Minibinder designs against a BPSL0067 family protein from Azospirillum sp. Sh1

The starting design was a 73-residue minibinder that lay against its target, a BPSL0067 family protein or one domain of it, mainly through its first two helices.

Target sequence: MYIASDPESYVKAGKAVGSGQCVALVQKATGAPPTSQWIKGPDVWGNATIPVGTAIATFINGKYPSMSSGNHAAIYMGQDKDGIHVIDQWLGHKPSKRTISIKSKSSNIVNHPENYSVVLSDKMHGPKK

Starting binder: QALVARGISLRTVRRWARNLVRISPKPTPAVQADAREFLSYLSASQLREFIRVARKRGSRVFARIAEEVLAAQ

Folding the sequences together gives this model.
């Protein structure tokens, strides 16, 4: 699992990270590898034990797809009855705090807390030995 | 800090332990199982720091879980 040590510093800096796409912020802040190496980890919603700063994303068939829409990655900042709190960015939208609301009626899976999972990879699939 | 094996600083481990004890002072078996899974990704030095903070904050349950994970390494 990949964890940012100072996720709020990116909001304070007030500028897009890398390409400005969501995955660029997550990779820079958490040290997560390229998205082709990402593997779906534990579900985020309902799991209060996830560390603040953890890289989270939506997955399809256990992988992060290379699609123009329908996938998202963010830095986990906590959750409560309202939804998942994150720091994220996308093109034209600098790093900021946002809530992925449990009350969303959107047809897009990225707007629903239950569709987020911890980002793992083969290199972080637990300690060797 | 040189012993932090997975890009997780000891400061981050301390913050996680404090927050976890605060939100789950009497954790259910399900919360304990979830915590054990995430603790299994930590190095020995990260686990020792988690144990120290969990004890300081009065969580014998989270401290014991982290001790069991450390002993299994």
């Amino acid at each position: 699992m990949y964890i940012a040590s100072d996720p709020e510093s990116y909001v304070k800096a007030g500028k897009a990270v890398g390409s400005g796409q969501c995955v660029a912020l997550v990779q820079k802040a958490t040290g997560a590898p390229p998205t082709s190496q990402w593997i779906k980890g534990p579900d985020v919603w309902g799991n209060a034990t996830i560390p603040v700063g953890t890289a989270i994303a939506t997955f399809i068939n256990g992988k992060y797809p290379s699609m123009s829409s329908g996938n998202h990655a963010a830095i986990y900042m906590g959750q409560d009855k309202d939804g998942i709190h994150v720091i994220d960015q996308w093109l034209g939208h600098k790093p900021s705090k946002r809530t992925i609301s449990i009350k969303s009626k959107s047809s897009n899976i990225v707007n629903h807390p239950e569709n987020y999972s911890v980002v793992l990879s083969d290199k972080m699939h637990g300690p060797k030995k | 800090q040189a012993l932090v094996a997975r890009g997780i600083s000891l400061r981050t481990v301390r913050r996680w332990a404090r927050n976890l004890v605060r939100i789950s002072p009497k954790p259910t078996p399900a919360v304990q199982a979830d915590a054990r899974e995430f603790l299994s990704y930590l190095s020995a030095s990260q686990l020792r720091e988690f144990i120290r903070v969990a004890r300081k904050r009065g969580s014998r349950v989270f401290a014991r879980i982290a001790e069991e994970v450390l002993a299994a390494q």

On helix 1, binder R15 and W16 hydrogen-bonded to the backbone of target S5 and T49 respectively, while W16 also touched target P51 and L20 met target T49. Binder T12 and the loop residue I8 rested against target I3. On helix 2, binder F38 nestled among target M1, P42, T49, I50 and V118, flanked by D34, E37 and Y41.

All structures and binding effects here came from a prediction model, not from laboratory tests. Each design was built on and compared with the best so far, called the template. Swaps always name binder residues.

Design 1. A35→M replaced a helix 2 alanine that grazed target T49. Predicted binding was weaker, and the template stayed. The model could not place this binder with confidence, so any explanation is tentative, but methionine may have been too long for the space beside target T49.

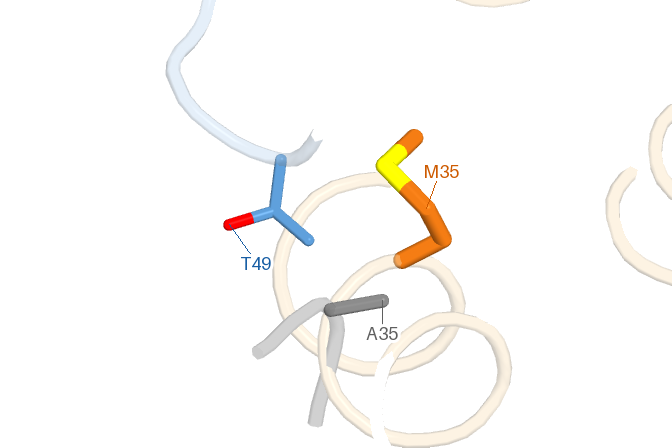
A35→M near target T49, with the old side chain gray, the new one orange and target residues blue. Only one of the repeated predictions is pictured each time, with dashes for its possible hydrogen bonds; some don't hold up in repeat predictions, and the text doesn't count them.

Design 2. A5→S/A30→R/D34→N changed two alanines without steady target contacts and an aspartate lying against target N47 and T49. The design was superior by the score and became the template. The pose shifted, N34 kept the same neighbours, and neither S5 nor R30 held a steady contact. Removing a negative charge from the interface may have helped, but no swap could be credited alone.

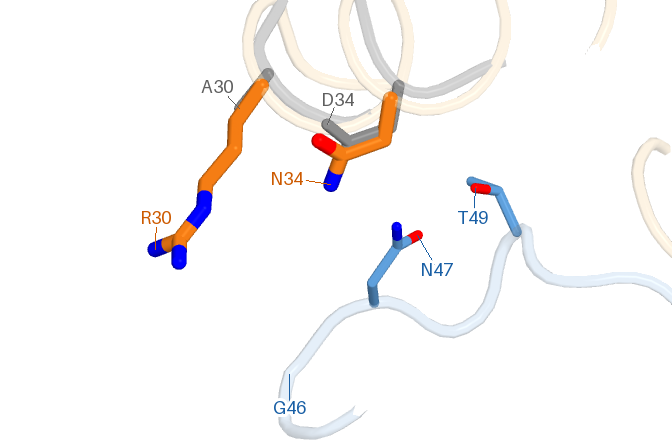
D34→N and A30→R with target G46, N47 and T49.

Design 3. L3→E/I8→V altered the N-terminal loop, where L3 had no lasting contact and I8 leaned on target I3. By the model, this design was less likely to bind, and it was dropped. E3 reached target Y2, and V8 still met target I3. A poorly placed charge or valine's smaller surface could have been responsible.

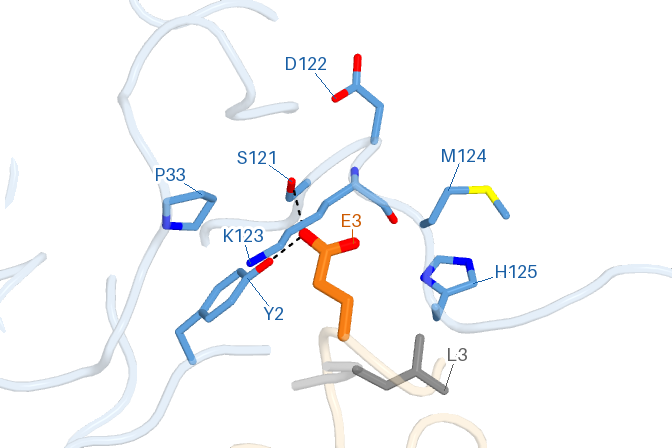
L3→E with target Y2, P33 and S121 through H125.

Design 4. In Q1→Y/R11→M/E37→A, only the glutamate had been in steady contact, with target P42. The result was inferior by the score, leaving the template unchanged. Y1 formed a backbone-to-backbone hydrogen bond with target P127, M11 found no partner, and A37 fell short of target P42. That lost packing was one plausible cost.

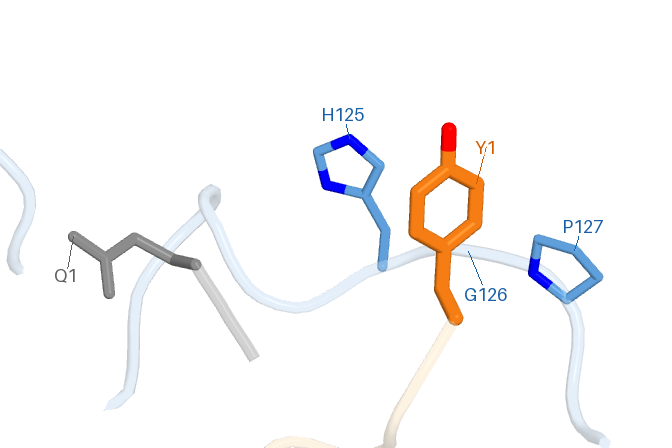
Q1→Y near target H125, G126 and P127, with the old binder laid onto the new pose.

Design 5. L3→F/N19→Q swapped a loop residue and a helix 1 residue, neither steadily engaged with the target. Predicted binding was much stronger, and both were carried forward. Q19 hydrogen-bonded to the backbone of target I50 and V52, binder R15 gained a bond to that V52 backbone too, and F3 brushed target K123. Glutamine's extra methylene probably brought its amide within reach of the target loop, although its share of the gain was not isolated.

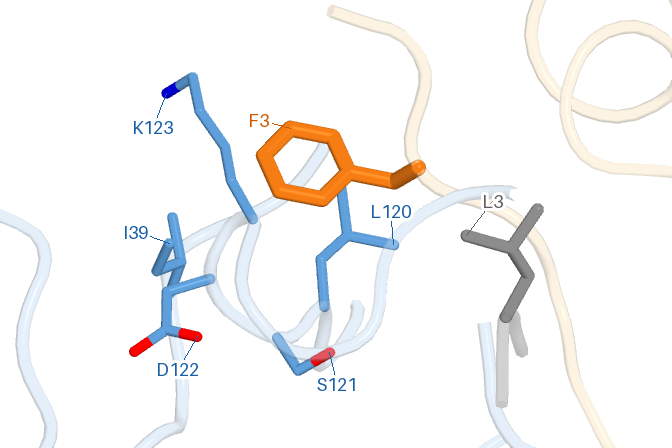
L3→F with target I39 and L120 through K123, the old binder laid onto the new pose.

Design 6. A2→R replaced a loop alanine that had no steady partner. The model rated the design more likely to bind, making it the template. R2 paired backbone to backbone with target G126, binder V4 did the same with target M124, and binder Q1 and F3 settled against target H125. The binder's N-terminus appeared to have lined up along the target's C-terminal tail. Since R2 bonded through its backbone, the contacts did not explain why arginine helped.

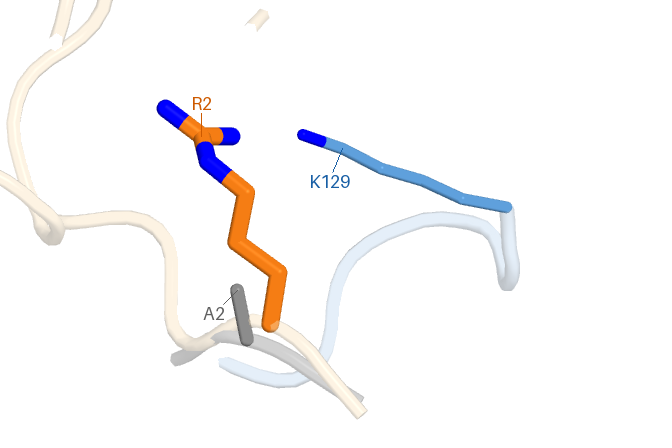
A2→R near target K129.

Design 7. R2→A/I8→M removed the arginine whose backbone bonded to target G126 and changed the isoleucine beside target I3. The design was far inferior by the score and was set aside. M8 still met target I3, but A2 only skimmed target S121, and binder Q1 and F3 lost their hold on target H125, with F3 also leaving target M124. This fitted the earlier benefit of arginine, though M8 may have added to the drop.

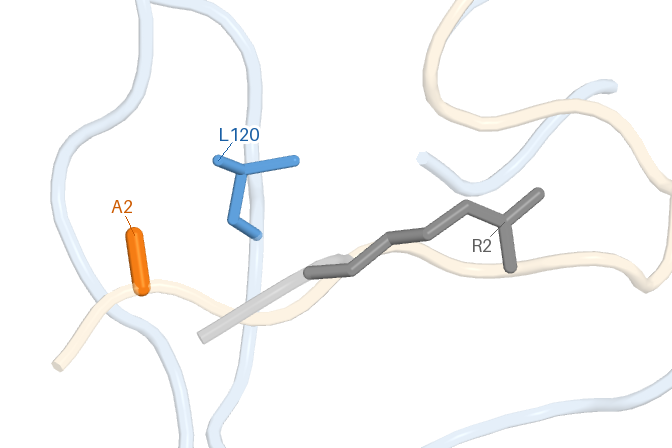
R2→A near target L120, with the old binder laid onto the new pose.

Design 8. R2→L/R30→K replaced arginines that, in the template, bonded to the backbone of target G126 and G46 respectively. Predicted binding came out weaker, so both arginines stayed. Neither new residue held a steady contact. Binder F3 left target L120 and H125, and binder V4 lost its bond to target M124. Leucine seemed not to support the tail pairing, while lysine may have lacked arginine's reach.

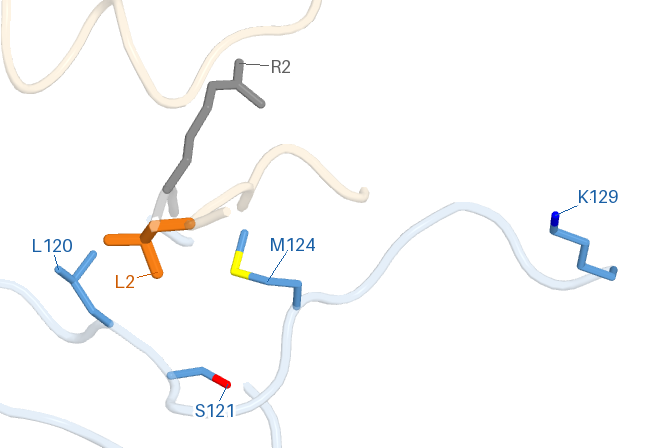
R2→L with target L120, S121, M124 and K129.

Design 9. Q1→S/F3→W/L20→P changed Q1, which bonded to target H125, F3, which lay among target L120, M124 and H125, and L20, which touched target T49. By the model, the design was much less likely to bind, and it was discarded. S1 kept only glancing contacts, W3 moved against target S121 through K123 and H125, and P20 had no steady partner. Binder Q19 gained contact with target V52, but R2, V4 and R6 lost bonds to the target backbone. The larger ring may have displaced the loop, and proline may have distorted helix 1.

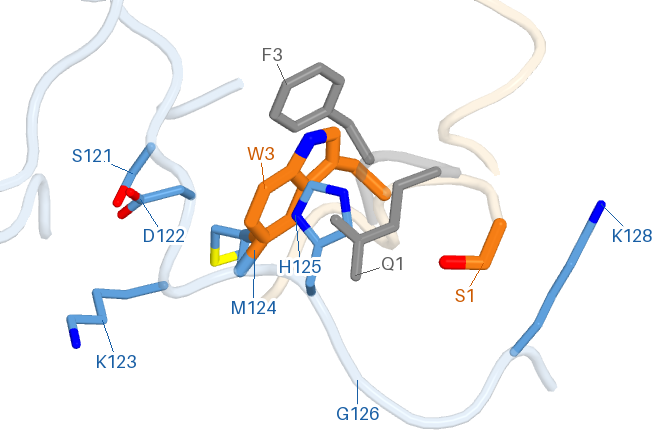
F3→W and Q1→S with target S121 through G126 and K128.

Design 10. R6→Y/R11→V/R15→I exchanged three arginines. R6 had bonded to the backbone of target K123 and H125, R11 had grazed target S5, and R15 had bonded to the backbone of target A4, S5 and V52. Predicted binding was much weaker, and the template held. In a shifted pose, Y6 met target I39 and L120 and paired with the backbone of target S121, I15 touched target I3, and V11 had no steady contact. The new contacts probably could not make up for the arginines' hydrogen bonds.

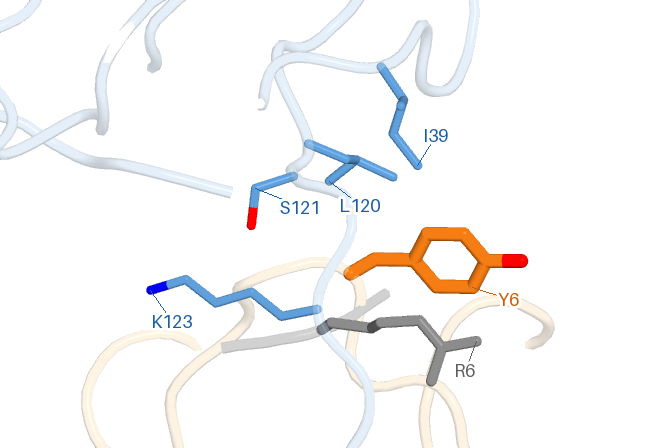
R6→Y with target I39, L120, S121 and K123, the old binder laid onto the new pose.

Design 11. V4→T put a hydroxyl on the loop residue whose backbone paired with target M124. This proved inferior by the score, and valine was retained. T4 only brushed target M1 and Y2, and the bond between binder R2 and target G126 disappeared. Threonine is close to valine in shape, so its polarity may have unsettled the pairing.

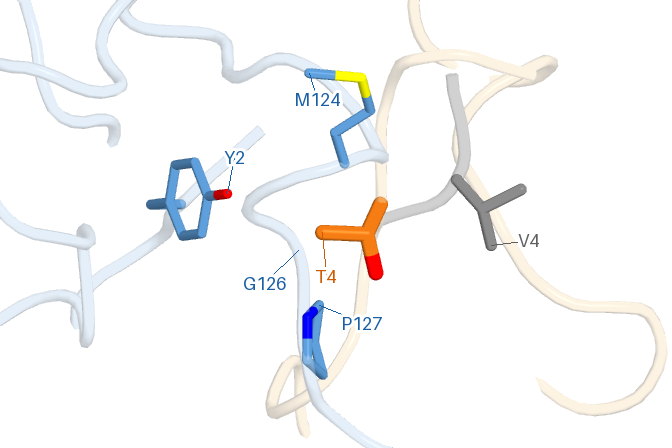
V4→T with target Y2, M124, G126 and P127.

Design 12. R15→M/Q19→L/F38→N changed the helix 1 residues bonded to the target backbone around A4, S5 and A48 through V52, plus the phenylalanine in the target's M1, P42, T49, I50 and V118 patch. The model judged binding far less likely, and none was kept. The pose moved, with M15 against target V52 and L19 against target G78. N38 bonded to target T49 but left target P42, I50 and V118. Putting nonpolar groups at the hydrogen-bonding sites and an amide in a largely nonpolar patch probably mismatched both surfaces.

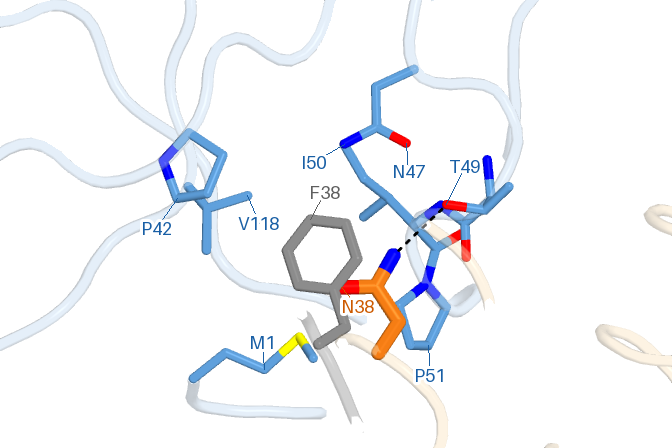
F38→N with target M1, P42, N47, T49, I50, P51 and V118.

Design 13. V4→Y placed an aromatic ring at the position backbone-paired with target M124. Weaker binding was predicted, so the template stood. Y4 lay along target M124, H125 and G126, but its backbone bond was gone, as was that of binder R2. As with threonine, the pairing failed, suggesting that a compact nonpolar side chain suited it best.

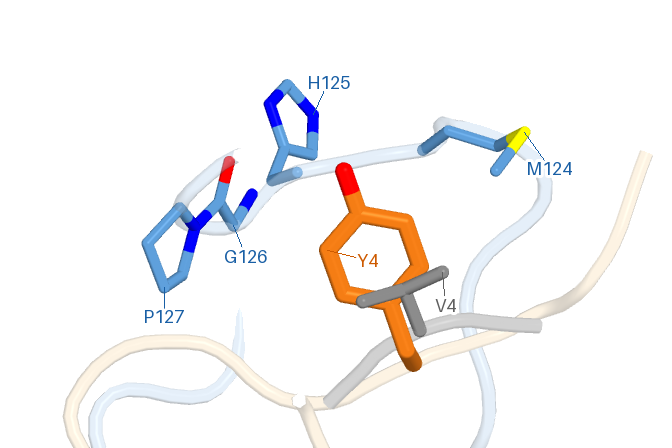
V4→Y with target M124 through P127.

Design 14. F3→M/R6→W/W16→L altered F3, set against target L120, M124 and H125, R6, bonded to the backbone of target K123 and H125, and W16, which touched target M1 and P51 and bonded to target T49. The design was much inferior by the score and went no further. No placement was reliable enough to read contacts from. Leucine lacks tryptophan's ring NH and broad face, which may have mattered, but the swaps could not be separated.

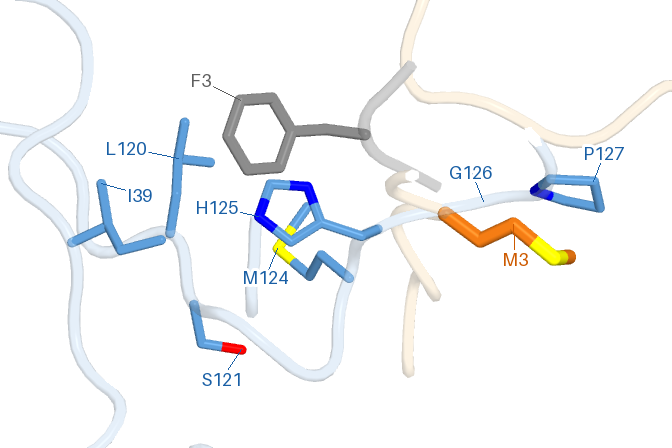
F3→M with target I39, L120, S121 and M124 through P127, the variant laid onto the template's pose.

Design 15. A72→Y changed a helix 4 residue with no steady target contact. The design was less likely to bind, by the model, and alanine remained. Y72 made no steady contact either, yet binder R6 lost its bonds to target K123 and H125. The contacts did not explain this distant effect.

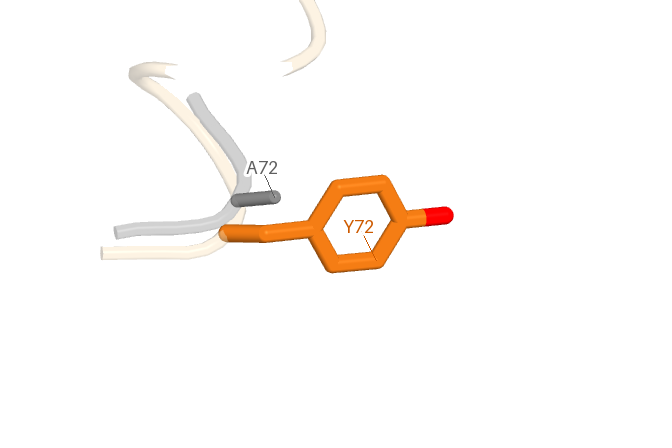
A72→Y, with no target residue close enough to be drawn.

Design 16. V31→A/E37→D/Y41→L trimmed helix 2, where V31 grazed target T49, E37 rested on target P42, and Y41 covered target M1 and L120. Predicted binding was far weaker, and the template was kept. A31 still grazed target T49, but D37 lost target P42 and L41 retained only target M1. The backbone bonds of binder R2 and V4 also vanished. The shorter side chains likely left the helix less well seated.

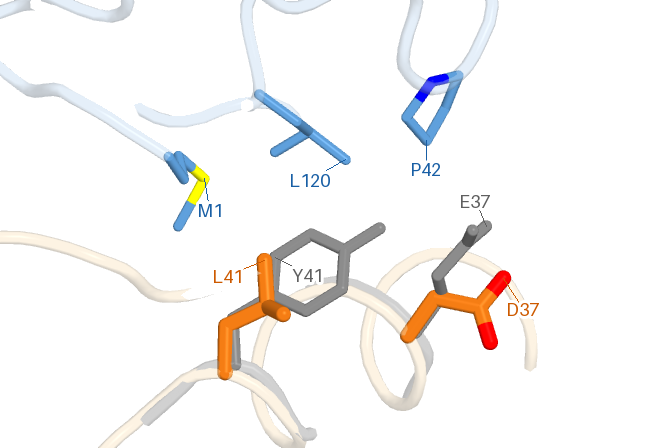
Y41→L and E37→D with target M1, P42 and L120.

The best overall was design 6, carrying A2→R/L3→F/A5→S/N19→Q/A30→R/D34→N. Its predicted binding was much stronger than the starting design's, and its interface was modelled with confidence.

Final binder: QRFVSRGISLRTVRRWARQLVRISPKPTPRVQANAREFLSYLSASQLREFIRVARKRGSRVFARIAEEVLAAQ

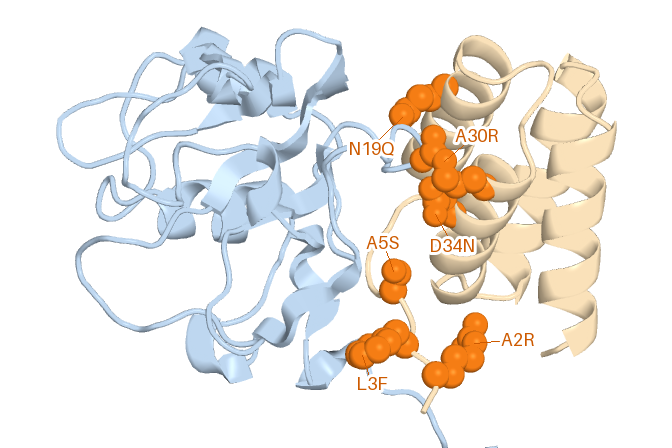
The final complex, with the target pale blue, the binder pale orange and side chains that differ from the start as orange spheres.

The predictions favored a binder that engaged three areas of this target. The first was the largely nonpolar surface around target M1, P42, I50, P51, V118 and L120, covered by the large aromatic side chains of binder W16, F38 and Y41, with E37 long enough to reach target P42. The second was the exposed backbone of target A4, S5 and G46 through V52, which suited hydrogen-bond donors such as binder R15, Q19 and R30, with N34 bonding to target N47. The third was the target's tail from K123 to G126, held by binder R2, F3, a compact nonpolar V4, and R6.

Single swaps supported only R2, V4, A35 and A72 directly, and the other preferences were inferred from contacts and grouped swaps. The predictions argued against bulk at binder positions 35 and 72, polar or large residues at 4, nonpolar replacements for the backbone-bonding side chains, and shrinking the aromatic anchors. The tail pairing was easily lost, and new contacts elsewhere did not compensate for it.